# Mutating a minibinder against a GIY-YIG domain protein

The target is a GIY-YIG domain-containing protein from Halobacteria.

Target sequence: MGGTYVLVLEVDRETTIEVGALGELSFAAGAYAYVGSAFGPGGFSRVERHGELARGERDARHWHVDYLLGNPATTIETVARFPEQDRECELAARLPGEPVEAFGASDCDCPAHLLSAPDGETEPVLETLRAAGGSFDAG

Starting binder: GLSLAQQLRIYEKRQAQAEKIYNELLKAIKEAEKNGDAALKEVAEKADDLYGTIKNINYVIRRIRALQ

Here is the predicted structure of the unmutated complex.
Amino acid sequence: MGGTYVLVLEVDRETTIEVGALGELSFAAGAYAYVGSAFGPGGFSRVERHGELARGERDARHWHVDYLLGNPATTIETVARFPEQDRECELAARLPGEPVEAFGASDCDCPAHLLSAPDGETEPVLETLRAAGGSFDAG
Amino acid sequence: GLSLAQQLRIYEKRQAQAEKIYNELLKAIKEAEKNGDAALKEVAEKADDLYGTIKNINYVIRRIRALQ
């Protein structure tokens, strides 16, 4: 089963990360939202691999977000899923905060699919996802 | 370092190679589905991983072209 998903991330200290061919990017401490589309082969199984990266259980980096997830300062706070709903660009535009330009999508007109939450706070992101009808992990 | 033109050629070559492998994985997924193969999950995950790599390559290529 696939659809749209949003990773709600916490970066617990300012850090600089080598993101593949993009080079070094700096991330302020705080909350981030990553919007992903999982309509391809394997569907939402990618979310499990995101979790493996965040826990240090996987070393391979394929998606730009994988480099952020594999950083020791990064944790996944929760995941919101939108099964069988193609809402990637909608959610990226709706979520509060500032886009991280390096994480732009090459296959759509959306500005970016990683957002830095306002004032680094998680709750505005969660409120938006709840209002959008996201299906959250049990925690 | 490498010029923008040299970087572009490198990434375009990587893109073509990755897309070829991705198409091979899509064929393997279809065959695994047809045969009920237990490796279907693993092949689908490899294809998804490679698709993410291709998207990264596409973004870098677009960025280099914009700087030229």

Every structure and binding outcome here is a computer prediction rather than a measurement.

## Y11→F + L26→R + D49→A + K55→T

On the binder's first helix, Y11 rests against target A21 and L26 grazes target P41. On its second, D49 forms salt bridges with target R49 and R58 and touches H62, while K55 lies against target W63 and D107.

Relative to the start, this set is predicted to be detrimental to binding. No reliable bound arrangement emerges. Losing the salt bridges may contribute, but the four mutations can't be separated.

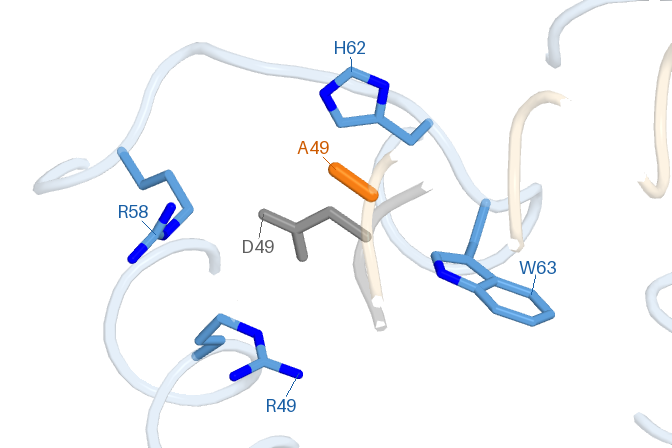
D49→A near target R49, R58, H62 and W63, with the old side chain gray, the new one orange and target residues blue. Here and below, any dashes link polar atoms that lie close in one sampled model; the discussion ignores those that don't recur across predictions.

## K55→Q

The starting binder remains the current lead, with K55 against target W63 and D107. If this mutation were made, predicted binding would be about the same.

Glutamine trades those contacts for a hydrogen bond to target S106, perhaps an even exchange. The lead keeps its lysine.

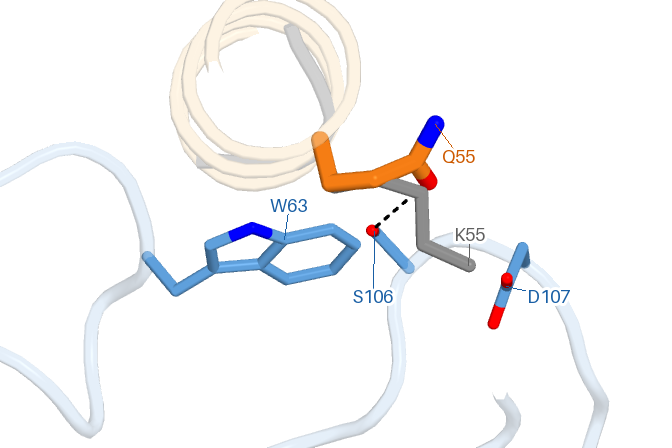
K55→Q beside target W63, S106 and D107.

## Y11→V + Y22→V + K55→Q + N56→V

Binder Y11 touches target A21, Y22 brushes target P41, and K55 meets target W63 and D107. Binder N56 hydrogen-bonds to target H64 and the H62 backbone.

My read on the prediction: probably a loss in affinity. The design finds no convincing placement. Since K55→Q was neutral alone, suspicion falls on the valines, which can't make side-chain hydrogen bonds as N56 does.

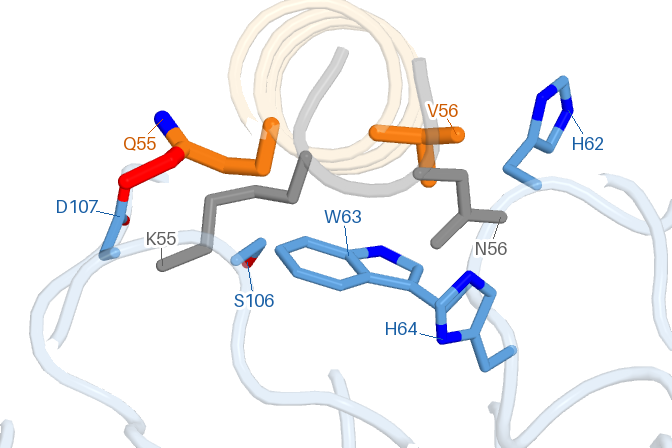
K55→Q + N56→V with target H62, W63, H64, S106 and D107.

## E45→R + R62→K

On the binder's second helix, E45 forms a salt bridge with target R49, and R62 skims target A105 and S106. It would seem that this pair leaves computed affinity where it was, so neither is kept.

The new R45 pairs with target E48 and E52 but sits near the positive target R58, and binder D48 loses its bridge to target R49. These gains and costs may cancel.

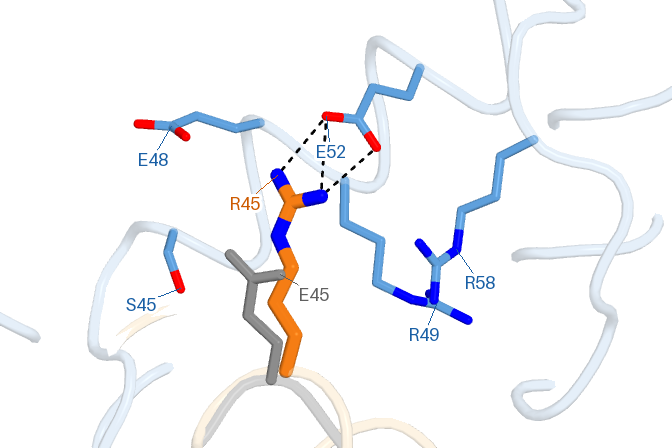
E45→R among target E48, R49, E52 and R58.

## D49→M + Y51→L + Y59→I

Binder D49 pairs with target R49 and R58. Farther along the second helix, Y51 leans on target W63, and Y59 on target L22 and H64. The combination is predicted to benefit binding and becomes the current lead.

M49 lies against target R49 and H62, L51 retains target W63, and I59 adds target A21 and S106. Binder E45 takes over the bridge to target R58. The nonpolar replacements may fit this surface more closely, though none can claim the credit alone.

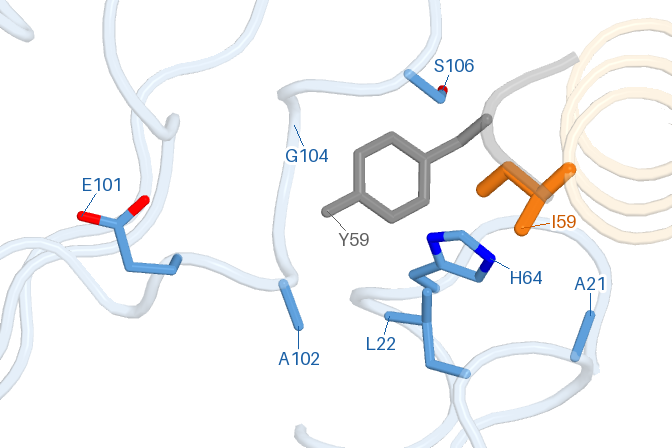
Y59→I with target A21, L22, H64 and S106.

## T53→D + N56→D

Midway along the second helix, T53 hydrogen-bonds to target H62, and N56 to target H64 and the A21 backbone. With both mutations made, predicted binding would be greatly improved. This is the new lead.

The aspartates preserve those bonds and nestle closer, D53 against target H62 and D56 against target G20, A21 and H64. Binder D48 and R63 gain hydrogen bonds to target W63 and the L22 backbone, respectively. Carboxylates are strong hydrogen-bond acceptors, which plausibly suits the two histidines.

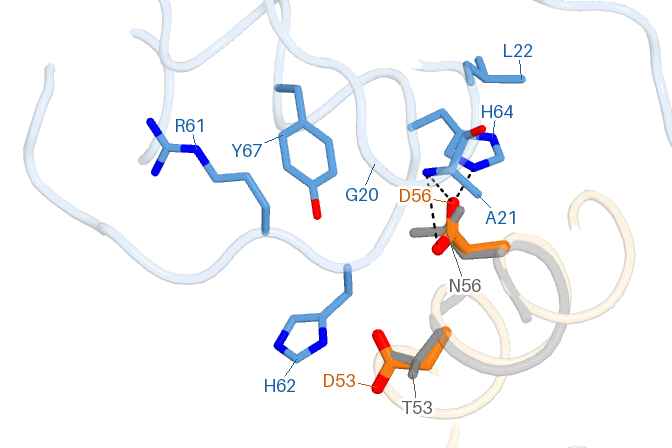
T53→D + N56→D facing target G20, A21, H62 and H64.

## D48→M + K55→D

Binder D48 forms salt bridges with target R46 and R49 and hydrogen-bonds to W63. Binder K55 now pairs with target D107. I read this prediction as a large loss in affinity.

No dependable complex is found. Methionine can't balance the arginines, and D55 would put a negative charge near target D107, so either mutation could be responsible.

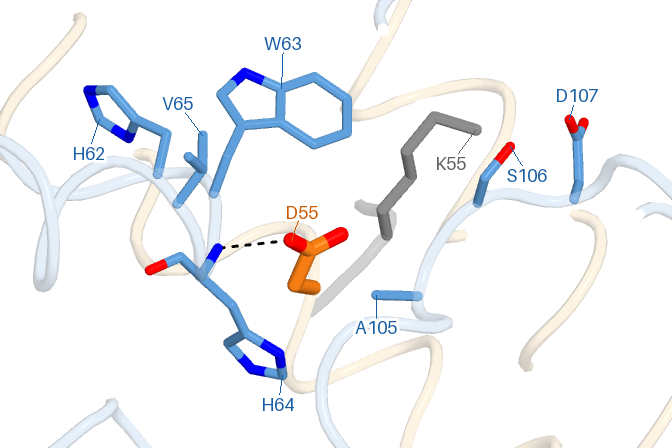
K55→D near target W63, H64, S106 and D107.

## G52→A + I59→K

Binder G52 lightly touches target H62 and W63, while I59 sits against target A21 and L22. The pair appears to leave modelled affinity far lower.

The binder's placement becomes uncertain. Alanine's methyl group may crowd a tight spot, or lysine's charge may be unwelcome beside nonpolar residues.

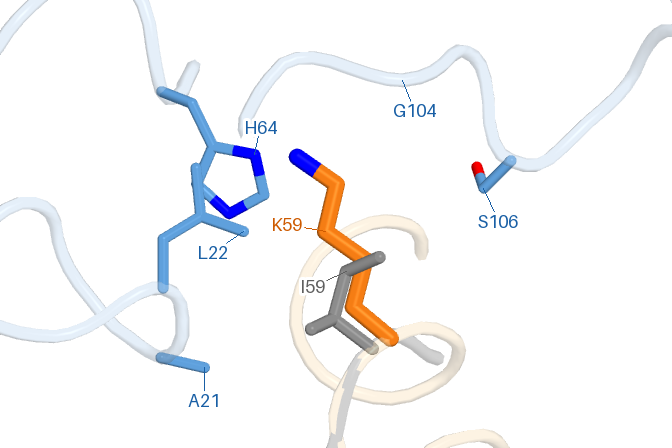
I59→K, overlaid on the earlier design's pose, with target A21, L22 and H64.

## V60→A

Binder V60 makes only glancing contact with target A21. Relative to the current lead, trimming it is predicted to help binding, and the mutation carries forward.

Alanine grazes the same residue, so the contacts don't explain the gain. One possibility is that alanine stabilizes the helix better than the branched valine.

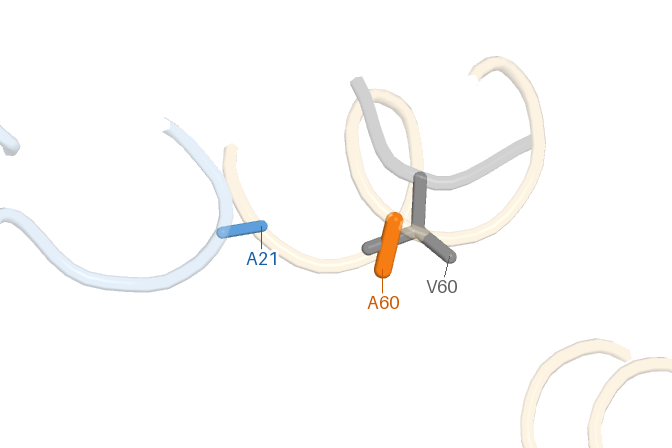
V60→A beside target A21.

## L26→F + D56→A

Binder L26 just reaches target P41. D56 fits against target G20, A21 and H64, hydrogen-bonding to the latter two. If these mutations were made, predicted binding would be severely compromised.

F26 makes fuller contact with target P41, but A56 merely touches target H64, and binder D48 loses a hydrogen bond to target W63. Removing D56's bonds seems the likelier cause, although it isn't tested alone.

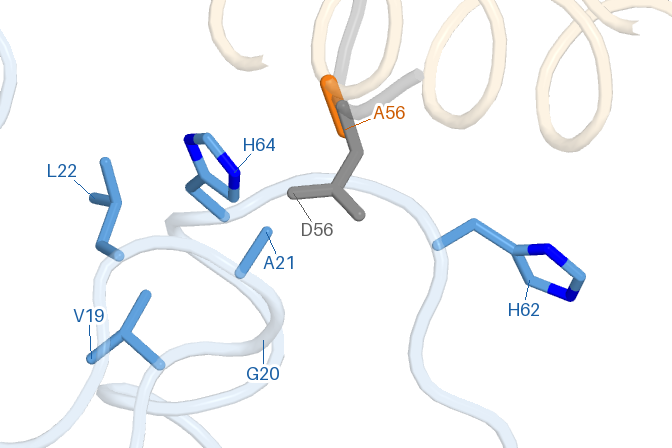
D56→A with target G20, A21 and H64.

## D53→P + R63→K

Binder D53 hydrogen-bonds to target H62, and R63 to the backbone of target A21 and L22. My read here: probably a steep drop in computed affinity.

P53 touches target H62 without that bond, K63 holds only target A21, and binder D48 loses its hold on target W63. Proline lacks the backbone hydrogen a helix relies on, so it may distort this stretch.

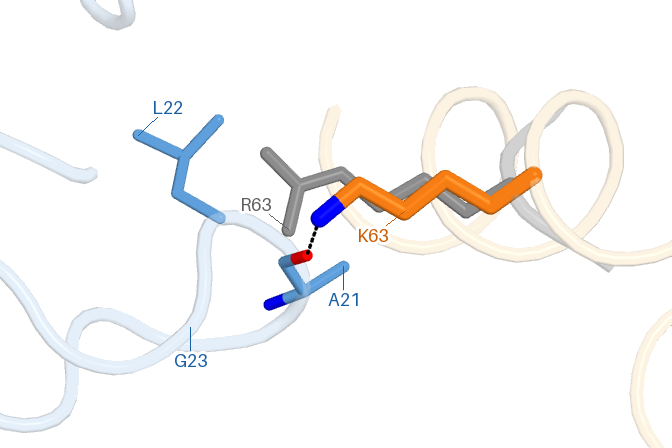
R63→K next to target A21, L22 and G23.

## G52→Q

Binder G52, in faint contact with target H62 and W63, now changes alone. It would seem that glutamine leaves predicted affinity much lower.

There is no trustworthy bound structure to inspect. Together with the earlier design containing G52→A, this suggests that the helix passes too close to the target here to fit a side chain.

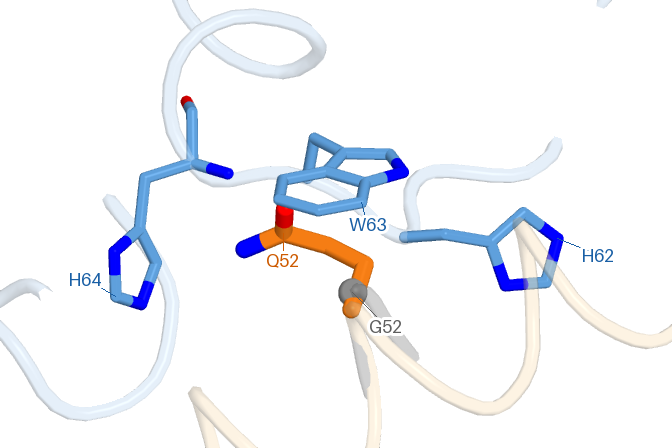
G52→Q, overlaid on the earlier design's pose, with target H62, W63 and H64.

## D48→V + M49→Q + D53→H + D56→T

Binder D48 engages target R46, R49 and W63, and M49 touches target R49 and H62. D53 bonds to target H62, and D56 to target A21 and H64. Replacing all four is expected to be highly detrimental to binding.

The design doesn't dock convincingly. Stripping three carboxylates from a face that meets arginines and histidines is a plausible cause.

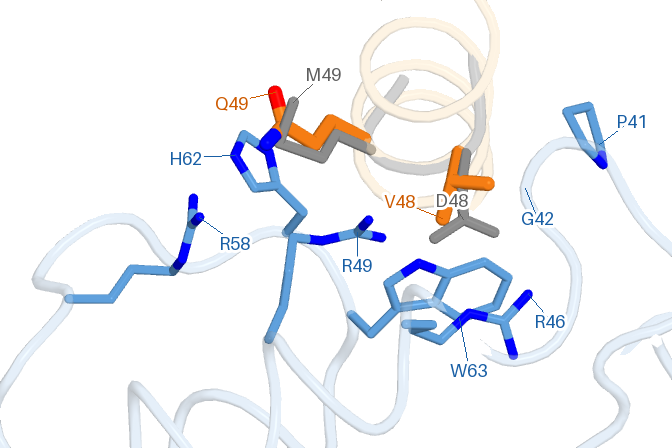
D48→V + M49→Q, overlaid on the earlier design's pose, with target R46, R49, H62 and W63.

## Q15→R + K55→Q

Q15, on the binder's first helix, has no lasting target contact. K55 touches target W63 and pairs with D107. With these mutations, predicted binding would be essentially untouched, so the lead stands.

R15 also finds no steady partner, and Q55 retains target W63 without the salt bridge. That bridge therefore looks dispensable.

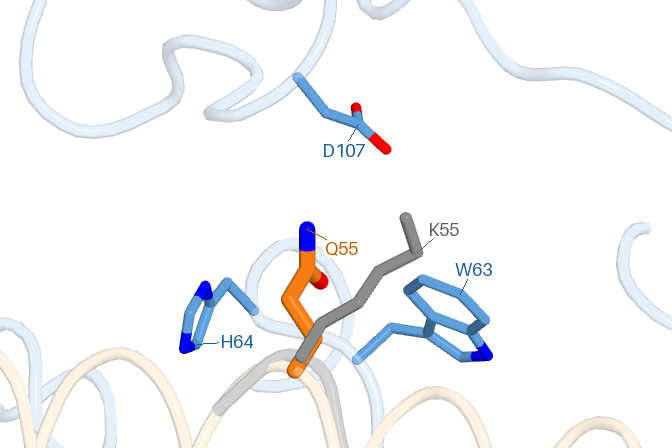
K55→Q with target W63, H64 and D107.

## A44→L + M49→I + D53→L + K55→S

Along the second helix, A44 touches target P41, M49 meets target R49 and H62, D53 bonds to target H62, and K55 contacts target W63 and D107. My take on this prediction: probably a major loss in affinity.

L44 adds target G42 and S55 bonds to target S106, but I49 loses target R49 and L53 hardly reaches target H62. Binder D48 also loses a bond to target W63. The new peripheral contacts apparently can't offset a weakened center.

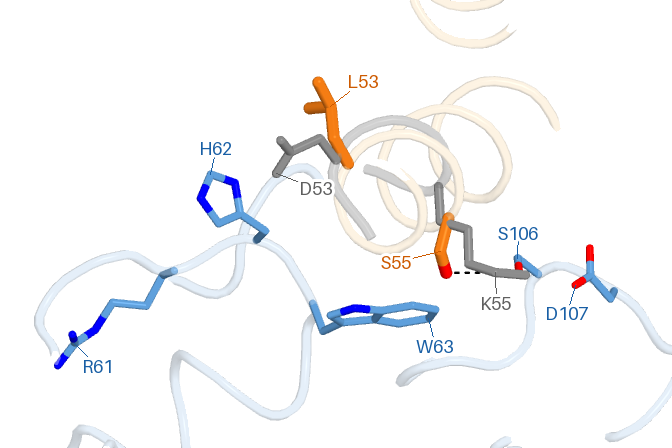
D53→L + K55→S near target H62, W63, S106 and D107.

## Y11→E + K46→A + K55→Q + I59→A

In the current lead, Y11 and K46 have no persistent target contacts. K55 meets target W63 and D107, and I59 lies against target A21, L22 and A105. The set appears to leave predicted affinity higher, and all four mutations carry forward.

Q55 keeps target W63 and now hydrogen-bonds to both the backbone and side chain of target H64. A59 makes only light contact, and binder R63 lets go of target L22. Since K55→Q was neutral before, the smaller residue one turn away may help it reach H64, though the other two mutations could also contribute.

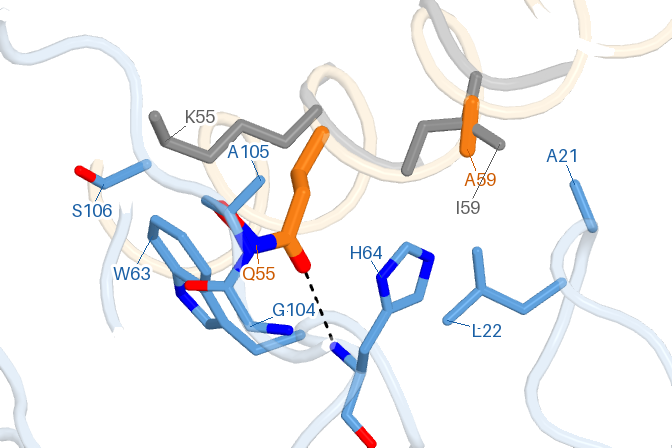
K55→Q + I59→A with target A21, L22, W63 and H64.

## Q55→R

Binder Q55 rests on target W63 and bonds to target H64. Relative to the current lead, arginine is predicted to be strongly detrimental to binding.

No credible complex results. Lysine worked here in earlier leads, so positive charge alone is an unlikely explanation. Arginine's bulkier tip may fit poorly while also sacrificing glutamine's hydrogen bonds.

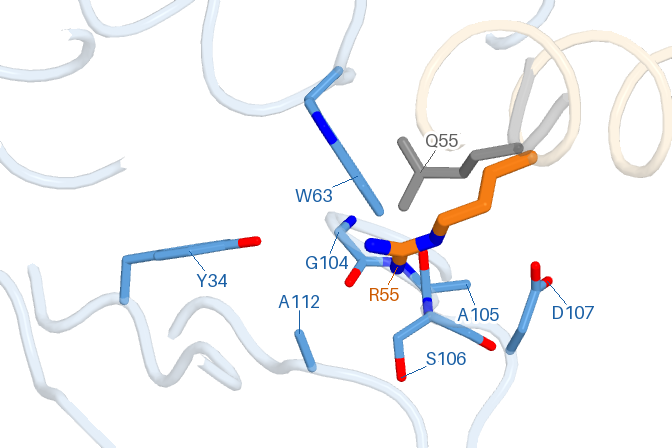
Q55→R, overlaid on the earlier design's pose, with target W63, A105, S106 and D107.

## The final design and what this target wants

The best design carries Y11→E + K46→A + D49→M + Y51→L + T53→D + K55→Q + N56→D + Y59→A + V60→A. It is predicted to bind far better than the start, with a confidently modelled interface.

Final binder: GLSLAQQLRIEEKRQAQAEKIYNELLKAIKEAEKNGDAALKEVAEAADMLLGDIQDINAAIRRIRALQ

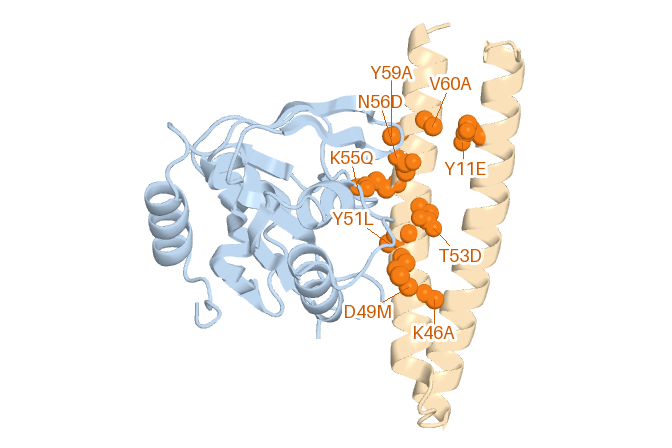
The final complex, with the target pale blue, the binder pale orange and side chains that differ from the start as orange spheres.

The predictions favor a helix lying closely along target H62, W63 and H64, anchored by three aspartates. Binder D48 pairs with target R46 and R49, D53 bonds to target H62, and D56 bonds to target H64 and the A21 backbone.

Around them, the favored binder has nonpolar M49 and L51 against target H62 and W63, glycine at 52, and Q55 bonding to target H64. Small alanines serve at 59 and 60, though only the latter was tested alone. At the edges, binder Y22 and A47 cover target P41, and R63 reaches the target's A21 backbone.

The predictions argue most directly against glutamine at binder position 52 and arginine at 55. Designs with several mutations also caution against replacing the three aspartates, putting proline mid-helix, or introducing alanine at 52, a negative charge at 55 or lysine at 59.